Substitutions in a nanobody designed against a Mycobacterium kansasii regulator

The starting design was a 118-residue nanobody (VHH), modelled against a mostly helical surface of a putative transcriptional regulator from Mycobacterium kansasii. All structures and binding outcomes described here were computed, and none was measured. Residues are numbered sequentially along each chain, not by an antibody scheme.

Target sequence: MLRAPHTEEPTNWSRRYKANLEKLASGDVNKVAEVVRDLWRRDQERGLSAGEKRMLAKARQILVGELALAESTDDAKAETILDEVLAAAS

Starting design: QVQLVEYGGGSVQAGGYLRLSCVASGSFFALRSMGWYRQAPGKERELVASINIFGSTNYADSVKGRFTISRDNAKNTVYLQMNSLKPEDTAVYYCAATLGGRRGKRYWGQGTQVTVSS

In the binder's CDR1, F28 lay against target V29, L63, E66, L67 and A70 and made a backbone hydrogen bond to target N30, while L31 met target A33, L63, L82 and V85. In CDR2, N52 hydrogen-bonded to the backbone of target A89, I53 rested on target R37, V85 and A89, and F54 on target R37, W40, R41 and A89. In CDR3, R103 formed a salt bridge with target E84. Each variant was built on, and compared with, the best design so far, called the template. All substitutions were in the binder.

With F28G+F54L+R103S in place, the binder was predicted to bind far worse, and no reliable pose emerged. The variant removed the ring at 28, shrank the side chain facing target W40 and gave up the charge paired with target E84. Any of these losses could have contributed.

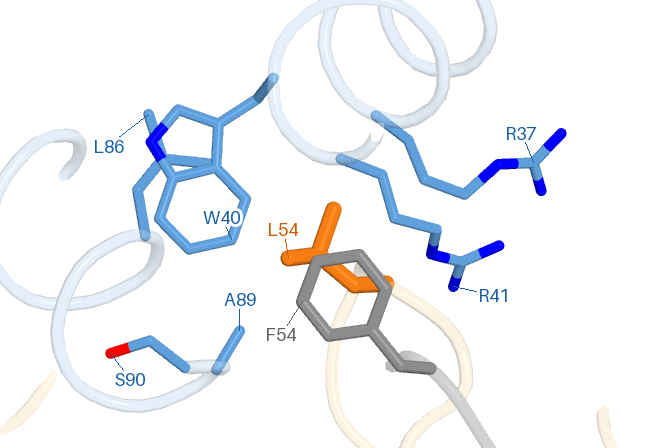
F54L near target R37, W40 and R41, with the old side chain gray, the new one orange and target residues blue, as in all close-ups. In every panel, a dashed line is a polar contact in that particular model; a bond that most other predictions lack is treated as absent in the text.

The predicted outcome of F28R+L31R+Y107E was a large loss of binding, again without a credible pose. Binder Y107, in CDR3, had only grazed target E71. The arginines brought charge to the largely nonpolar patch around target L63, where burying it would probably be costly.

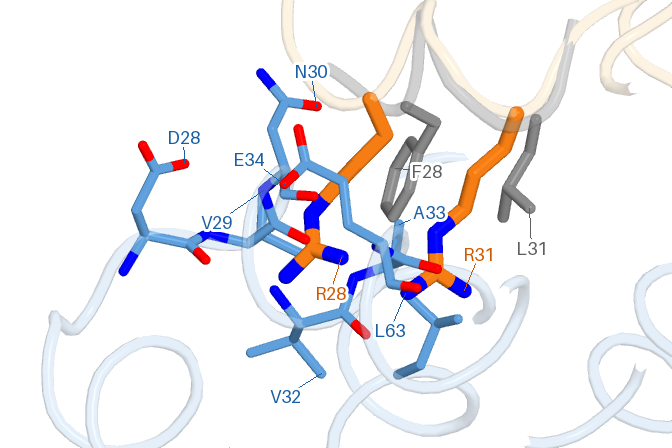
F28R and L31R, overlaid on the template's pose, near target V29, A33 and L63.

Against the template, the F28V+L31I+G101V variant lost heavily on predicted affinity and could not be placed with confidence. Binder G101 had lightly touched target V85 and A88. Both CDR1 replacements were still hydrophobic, so hydrophobicity alone seemed insufficient; valine may have been too short to span the surface that F28 covered.

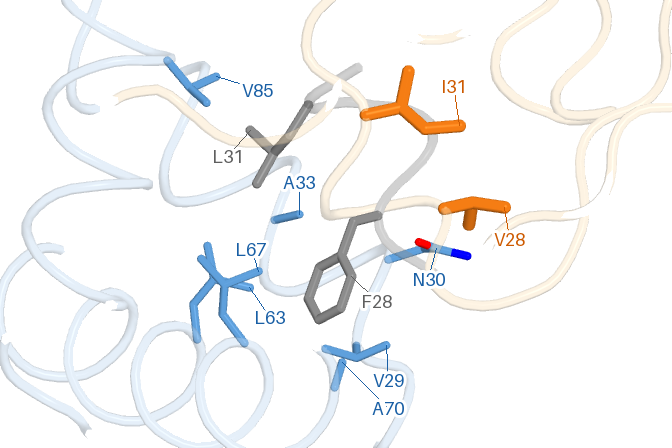
F28V and L31I, overlaid on the template's pose, near target A33, L63 and L67.

There was reason to expect that F29G+N52Y+I53M made binding much weaker, and the pose was uncertain. Binder F29 had only brushed target N30, but glycine there could have loosened CDR1. The CDR2 substitutions replaced the amide bonded to target A89 and the branched side chain resting on target V85.

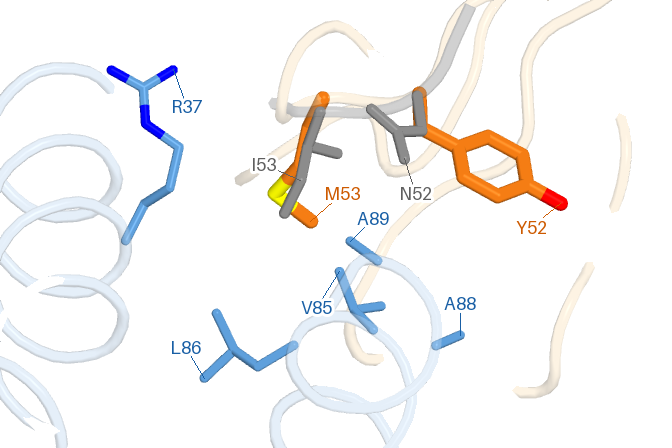
N52Y and I53M, overlaid on the template's pose, near target R37, V85 and A89.

With F29D alone, the binder was predicted to bind far worse and had no dependable pose. The faint contact with target N30 did not explain so large an effect. Position 29 may help shape CDR1 through nonpolar packing, a role poorly suited to a charged aspartate.

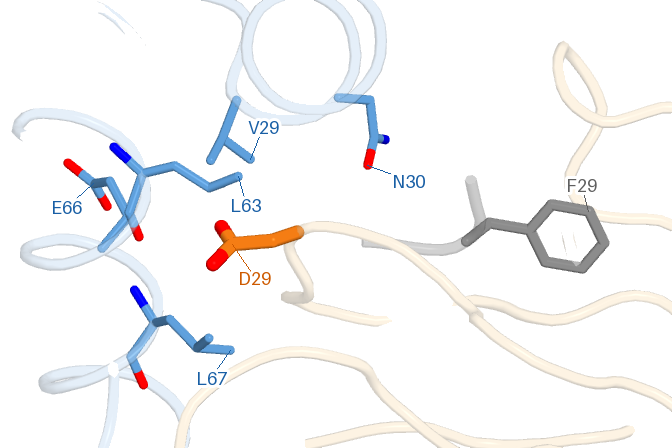
F29D, overlaid on the template's pose, near target V29, N30 and L63.

The computed outcome of G101T was a gain in binding. Where glycine had only skimmed target V85 and A88, threonine packed against target E84 and V85. Its small, branched side chain probably filled spare room along this helix, with a hydroxyl suited to the acidic neighbour. This variant became the template.

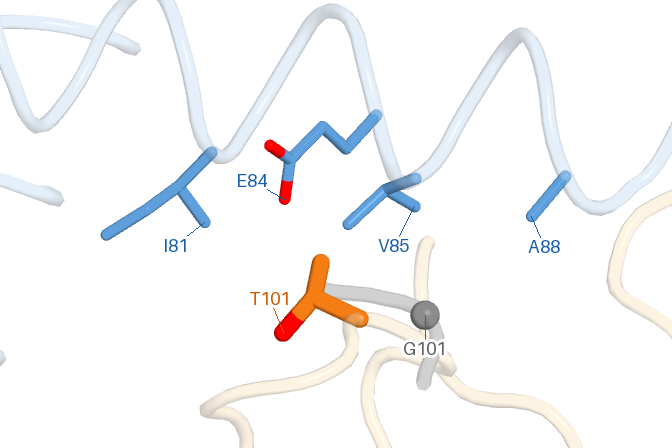
G101T near target I81, E84, V85 and A88.

Against the new template, the F54W+R103G variant won on predicted affinity. Binder W54 kept the packing on target R37, W40 and R41, added L86, A88 and S90, and hydrogen-bonded to the backbones of L86 and A88. Packing on target A89 by binder residues 53 and 54 was lost, as was a backbone bond to target R41. The larger indole, with its NH donor, plausibly suited this site, although it was not tested alone. Binder R103 had already lost steady contact in the template, so little was apparently sacrificed; G103 grazed target I81 and E84. Both substitutions were carried forward.

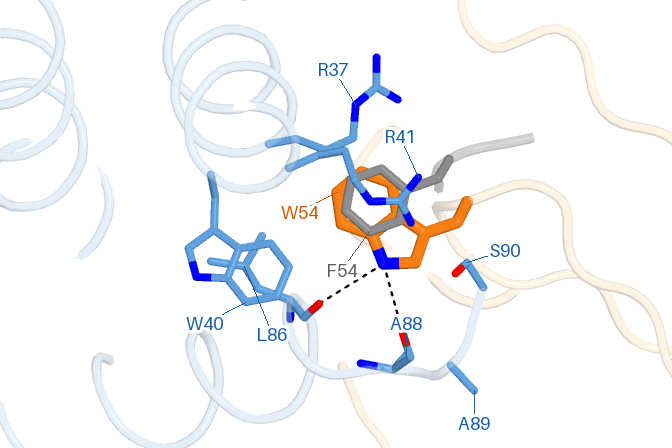
F54W near target R37, W40, R41, L86 and A88.

There was reason to expect that F29V+R32S+G104S made binding stronger. Binder V29 and A30 each gained a backbone hydrogen bond to target N30, and binder N73 came to rest on target R37. Binder R32 had been marginally in contact with target E71, whereas neither new serine held a steady contact. The backbone bonds suggested a better-seated CDR1, but no single substitution could be credited. All three entered the template.

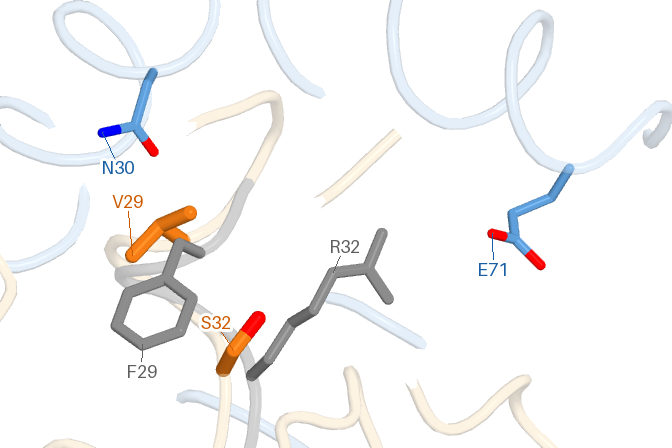
F29V and R32S, with target N30 and E71.

With L31I in place, the binder was predicted to bind about as well as before. Leucine had reached target A33, L82 and V85, while isoleucine met only A33. Also lost were the bond from binder N52 to target A89 and the packing of binder I53 on target V85 and W54 on target A88. The thinner contacts did not account for the tie, and the template was unchanged.

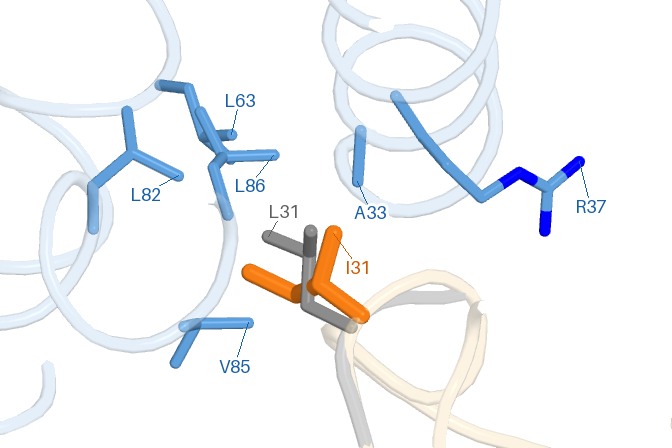
L31I near target A33, L82 and V85.

The predicted outcome of L31I+I53V+R102G was a large loss of binding, with no trustworthy pose. Binder I53 had packed on target V85, and R102 had lightly touched target E84. Because L31I alone was tolerated, the loss probably came from the shorter side chain at 53, the glycine at 102 or the combination.

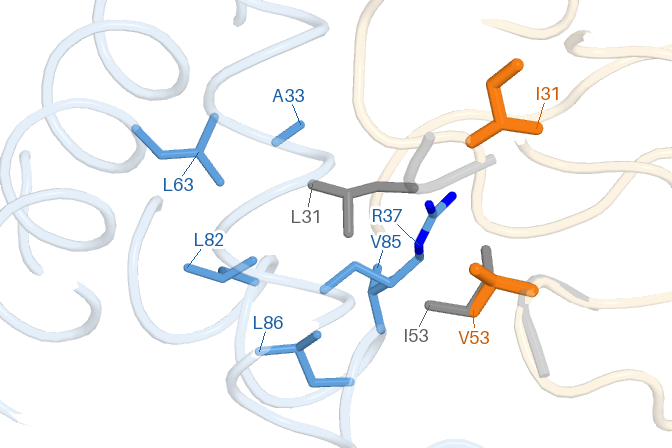
L31I and I53V, overlaid on the template's pose, near target A33, L82 and V85.

Against the template, the G26A+V29F+L99D variant fell far behind on predicted affinity, and its placement was unresolved. Binder G26 had grazed target N30, and V29F restored the original residue at a position now bonded to N30. L99D put a carboxylate where leucine had skirted target L67, E71 and V85, plausibly a poor match for both nonpolar and acidic neighbours.

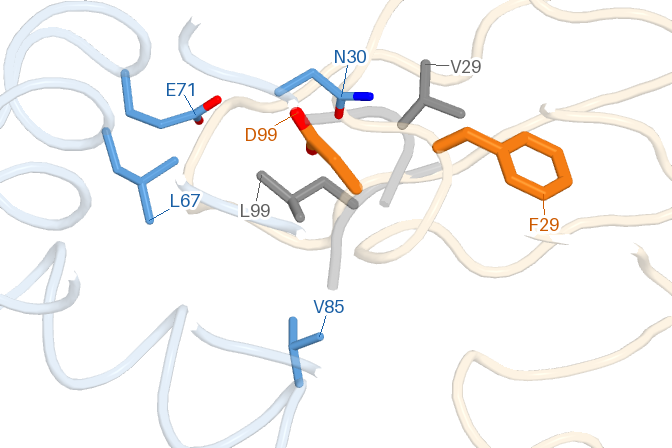
V29F and L99D, overlaid on the template's pose, with target N30, L67, E71 and V85.

There was reason to expect that L31I+S56G made binding weaker. Binder I31 again reached only target A33, and G56 lacked the serine's contact with target S90. Binder A30 lost its packing on target A33 and E34, and W54 shifted from target A88 to A89. A new backbone bond from binder G26 to target N30 apparently did not compensate for looser packing in both loops.

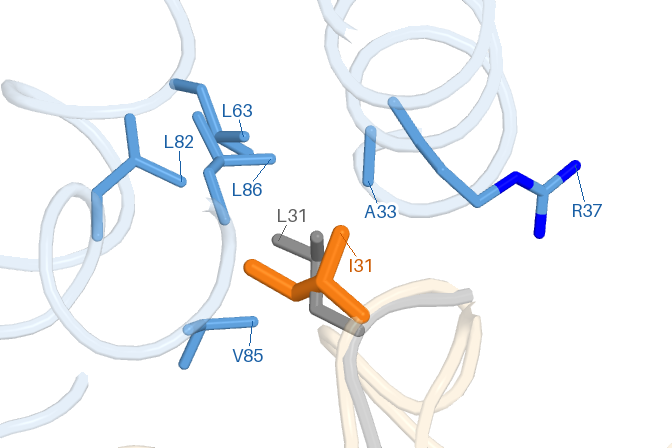
L31I near target A33, L63, L82 and V85.

With F28H+N52D+S56Y in place, the binder was predicted to bind far worse and adopted no convincing pose. Histidine offered a smaller, more polar ring to target L63 and L67. Aspartate could not donate a side-chain hydrogen bond to the backbone of target A89, and tyrosine added bulk beside target S90. These effects could not be separated.

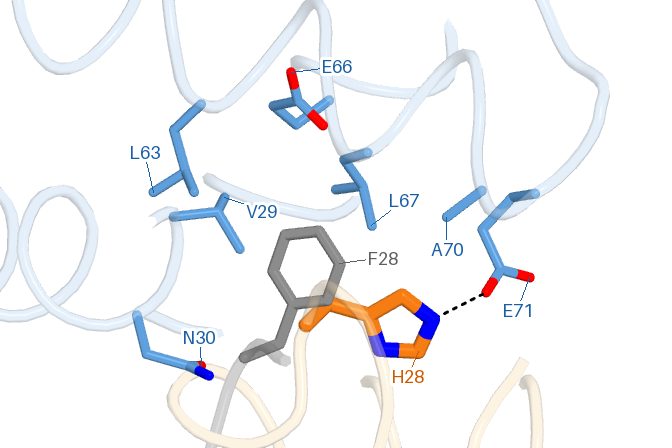
F28H near target V29, L63, L67 and A70.

The computed outcome of L31V+I53V+R102M was a large loss of binding, with no well-defined pose. Both binder residues that had packed on target V85 were shortened, and the positive charge near target E84 was removed. Weaker coverage of V85 was a possible cause.

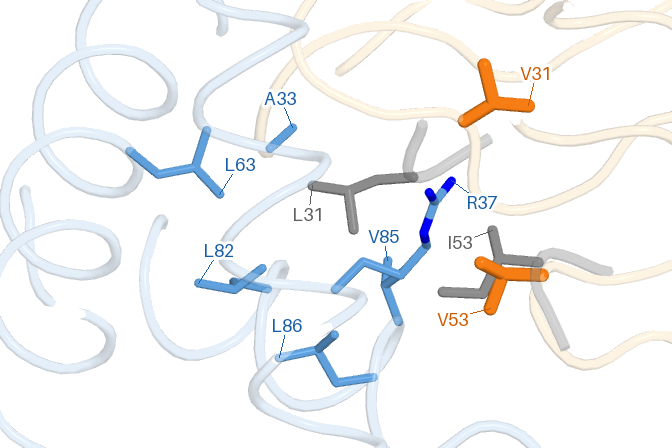
L31V and I53V, overlaid on the template's pose, near target A33, L82 and V85.

Against the template, the A30E+I53E variant lost by a wide margin on predicted affinity and could not be reliably positioned. Binder A30 had fitted against target A33 and E34, with backbone bonds to target N30 and R37. Glutamate there probably met crowding and like charge, while glutamate at 53 replaced a nonpolar partner of target V85.

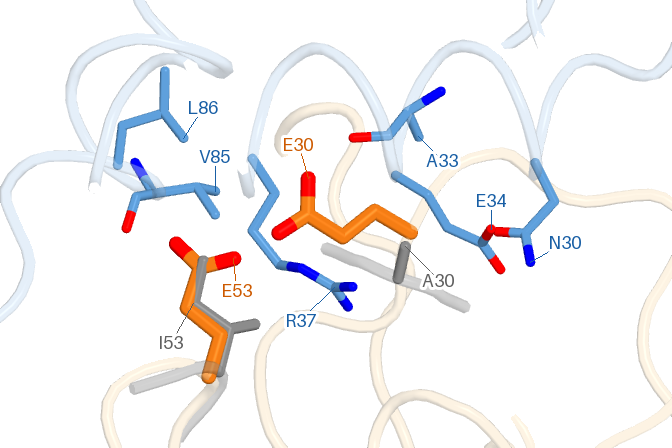
A30E and I53E, overlaid on the template's pose, near target A33, E34, R37 and V85.

There was reason to expect that S56G+T98G+K105R made binding stronger. Binder G56 only skimmed target A89 and S90, where serine had packed on S90. In CDR3, position 98 had no steady contact before or after, and R105 gained a faint one with target E71. These contacts did not explain the gain, which may have reflected altered loop conformation. All three substitutions were retained.

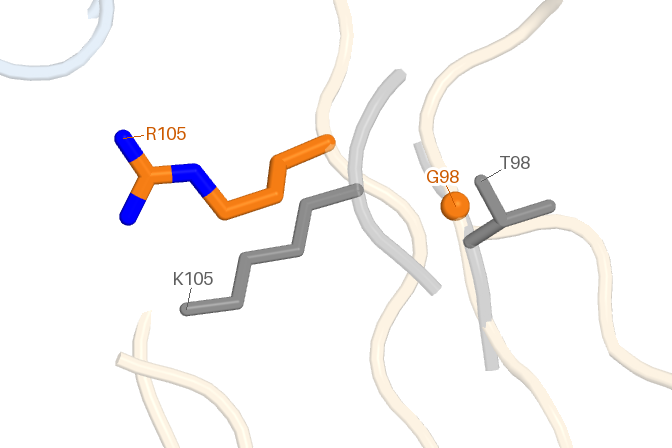
T98G and K105R, with no target residue close enough to be drawn.

With G26Y+L31P+G100A in place, the binder was predicted to bind far worse, and no reliable pose was found. Proline removed the leucine that reached target A33, L63, L82 and V85, and could have distorted CDR1. The two glycines, one at the edge of target N30 and the other near target E84 and V85, may have had little room for side chains.

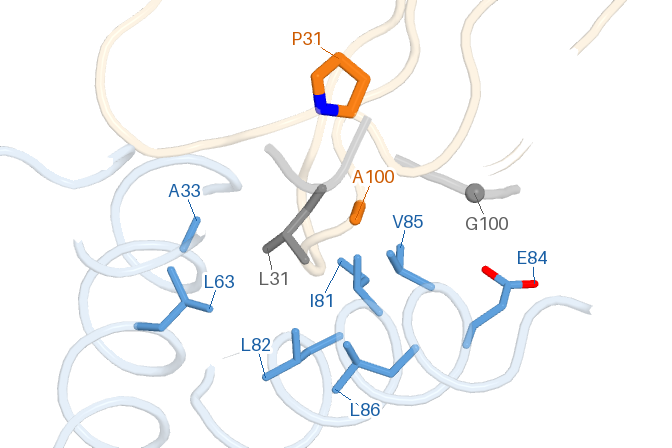
L31P and G100A, overlaid on the template's pose, near target A33, L63, E84 and V85.

The best design overall carried F29V+R32S+F54W+S56G+T98G+G101T+R103G+G104S+K105R. It had a confidently modelled interface and was predicted to bind far better than the starting design.

Final design: QVQLVEYGGGSVQAGGYLRLSCVASGSFVALSSMGWYRQAPGKERELVASINIWGGTNYADSVKGRFTISRDNAKNTVYLQMNSLKPEDTAVYYCAAGLGTRGSRRYWGQGTQVTVSS

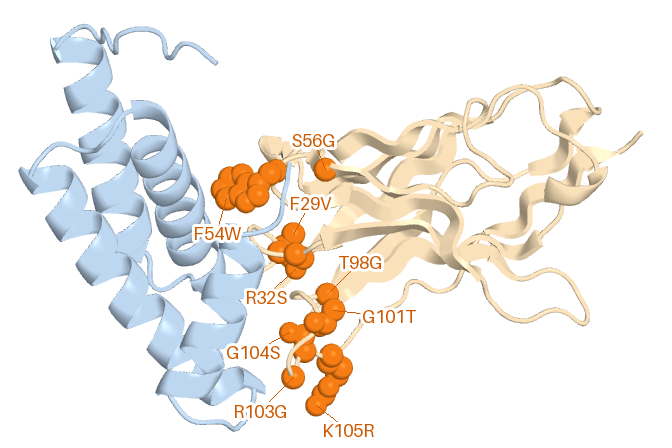
The whole final complex, with the target pale blue, the binder pale orange and side chains that differ from the start as orange spheres.

The predictions favored large nonpolar side chains in CDR1: phenylalanine at binder position 28, over target V29, L63, L67 and A70, and leucine at 31, reaching target A33, L63, L82 and V85. Isoleucine at 31 tied when tried alone. Between them, V29 and the small A30 of the binder sat with their backbones bonded to target N30. In CDR2, the favored arrangement was tryptophan at 54 against target R37, W40, R41 and L86, isoleucine at 53 against target R37, and asparagine at 52 bonded to the backbone of target A89. In CDR3, threonine at 101 and arginine at 102 both ended up hydrogen-bonded to target E84, whereas the original salt bridge from position 103 appeared dispensable.

The predictions disfavored aspartate at binder position 29. They also disfavored every variant that replaced F28, N52, I53 or R102, put a charge or proline at 31, or introduced an acid at 30 or 99, although those substitutions were only examined alongside others.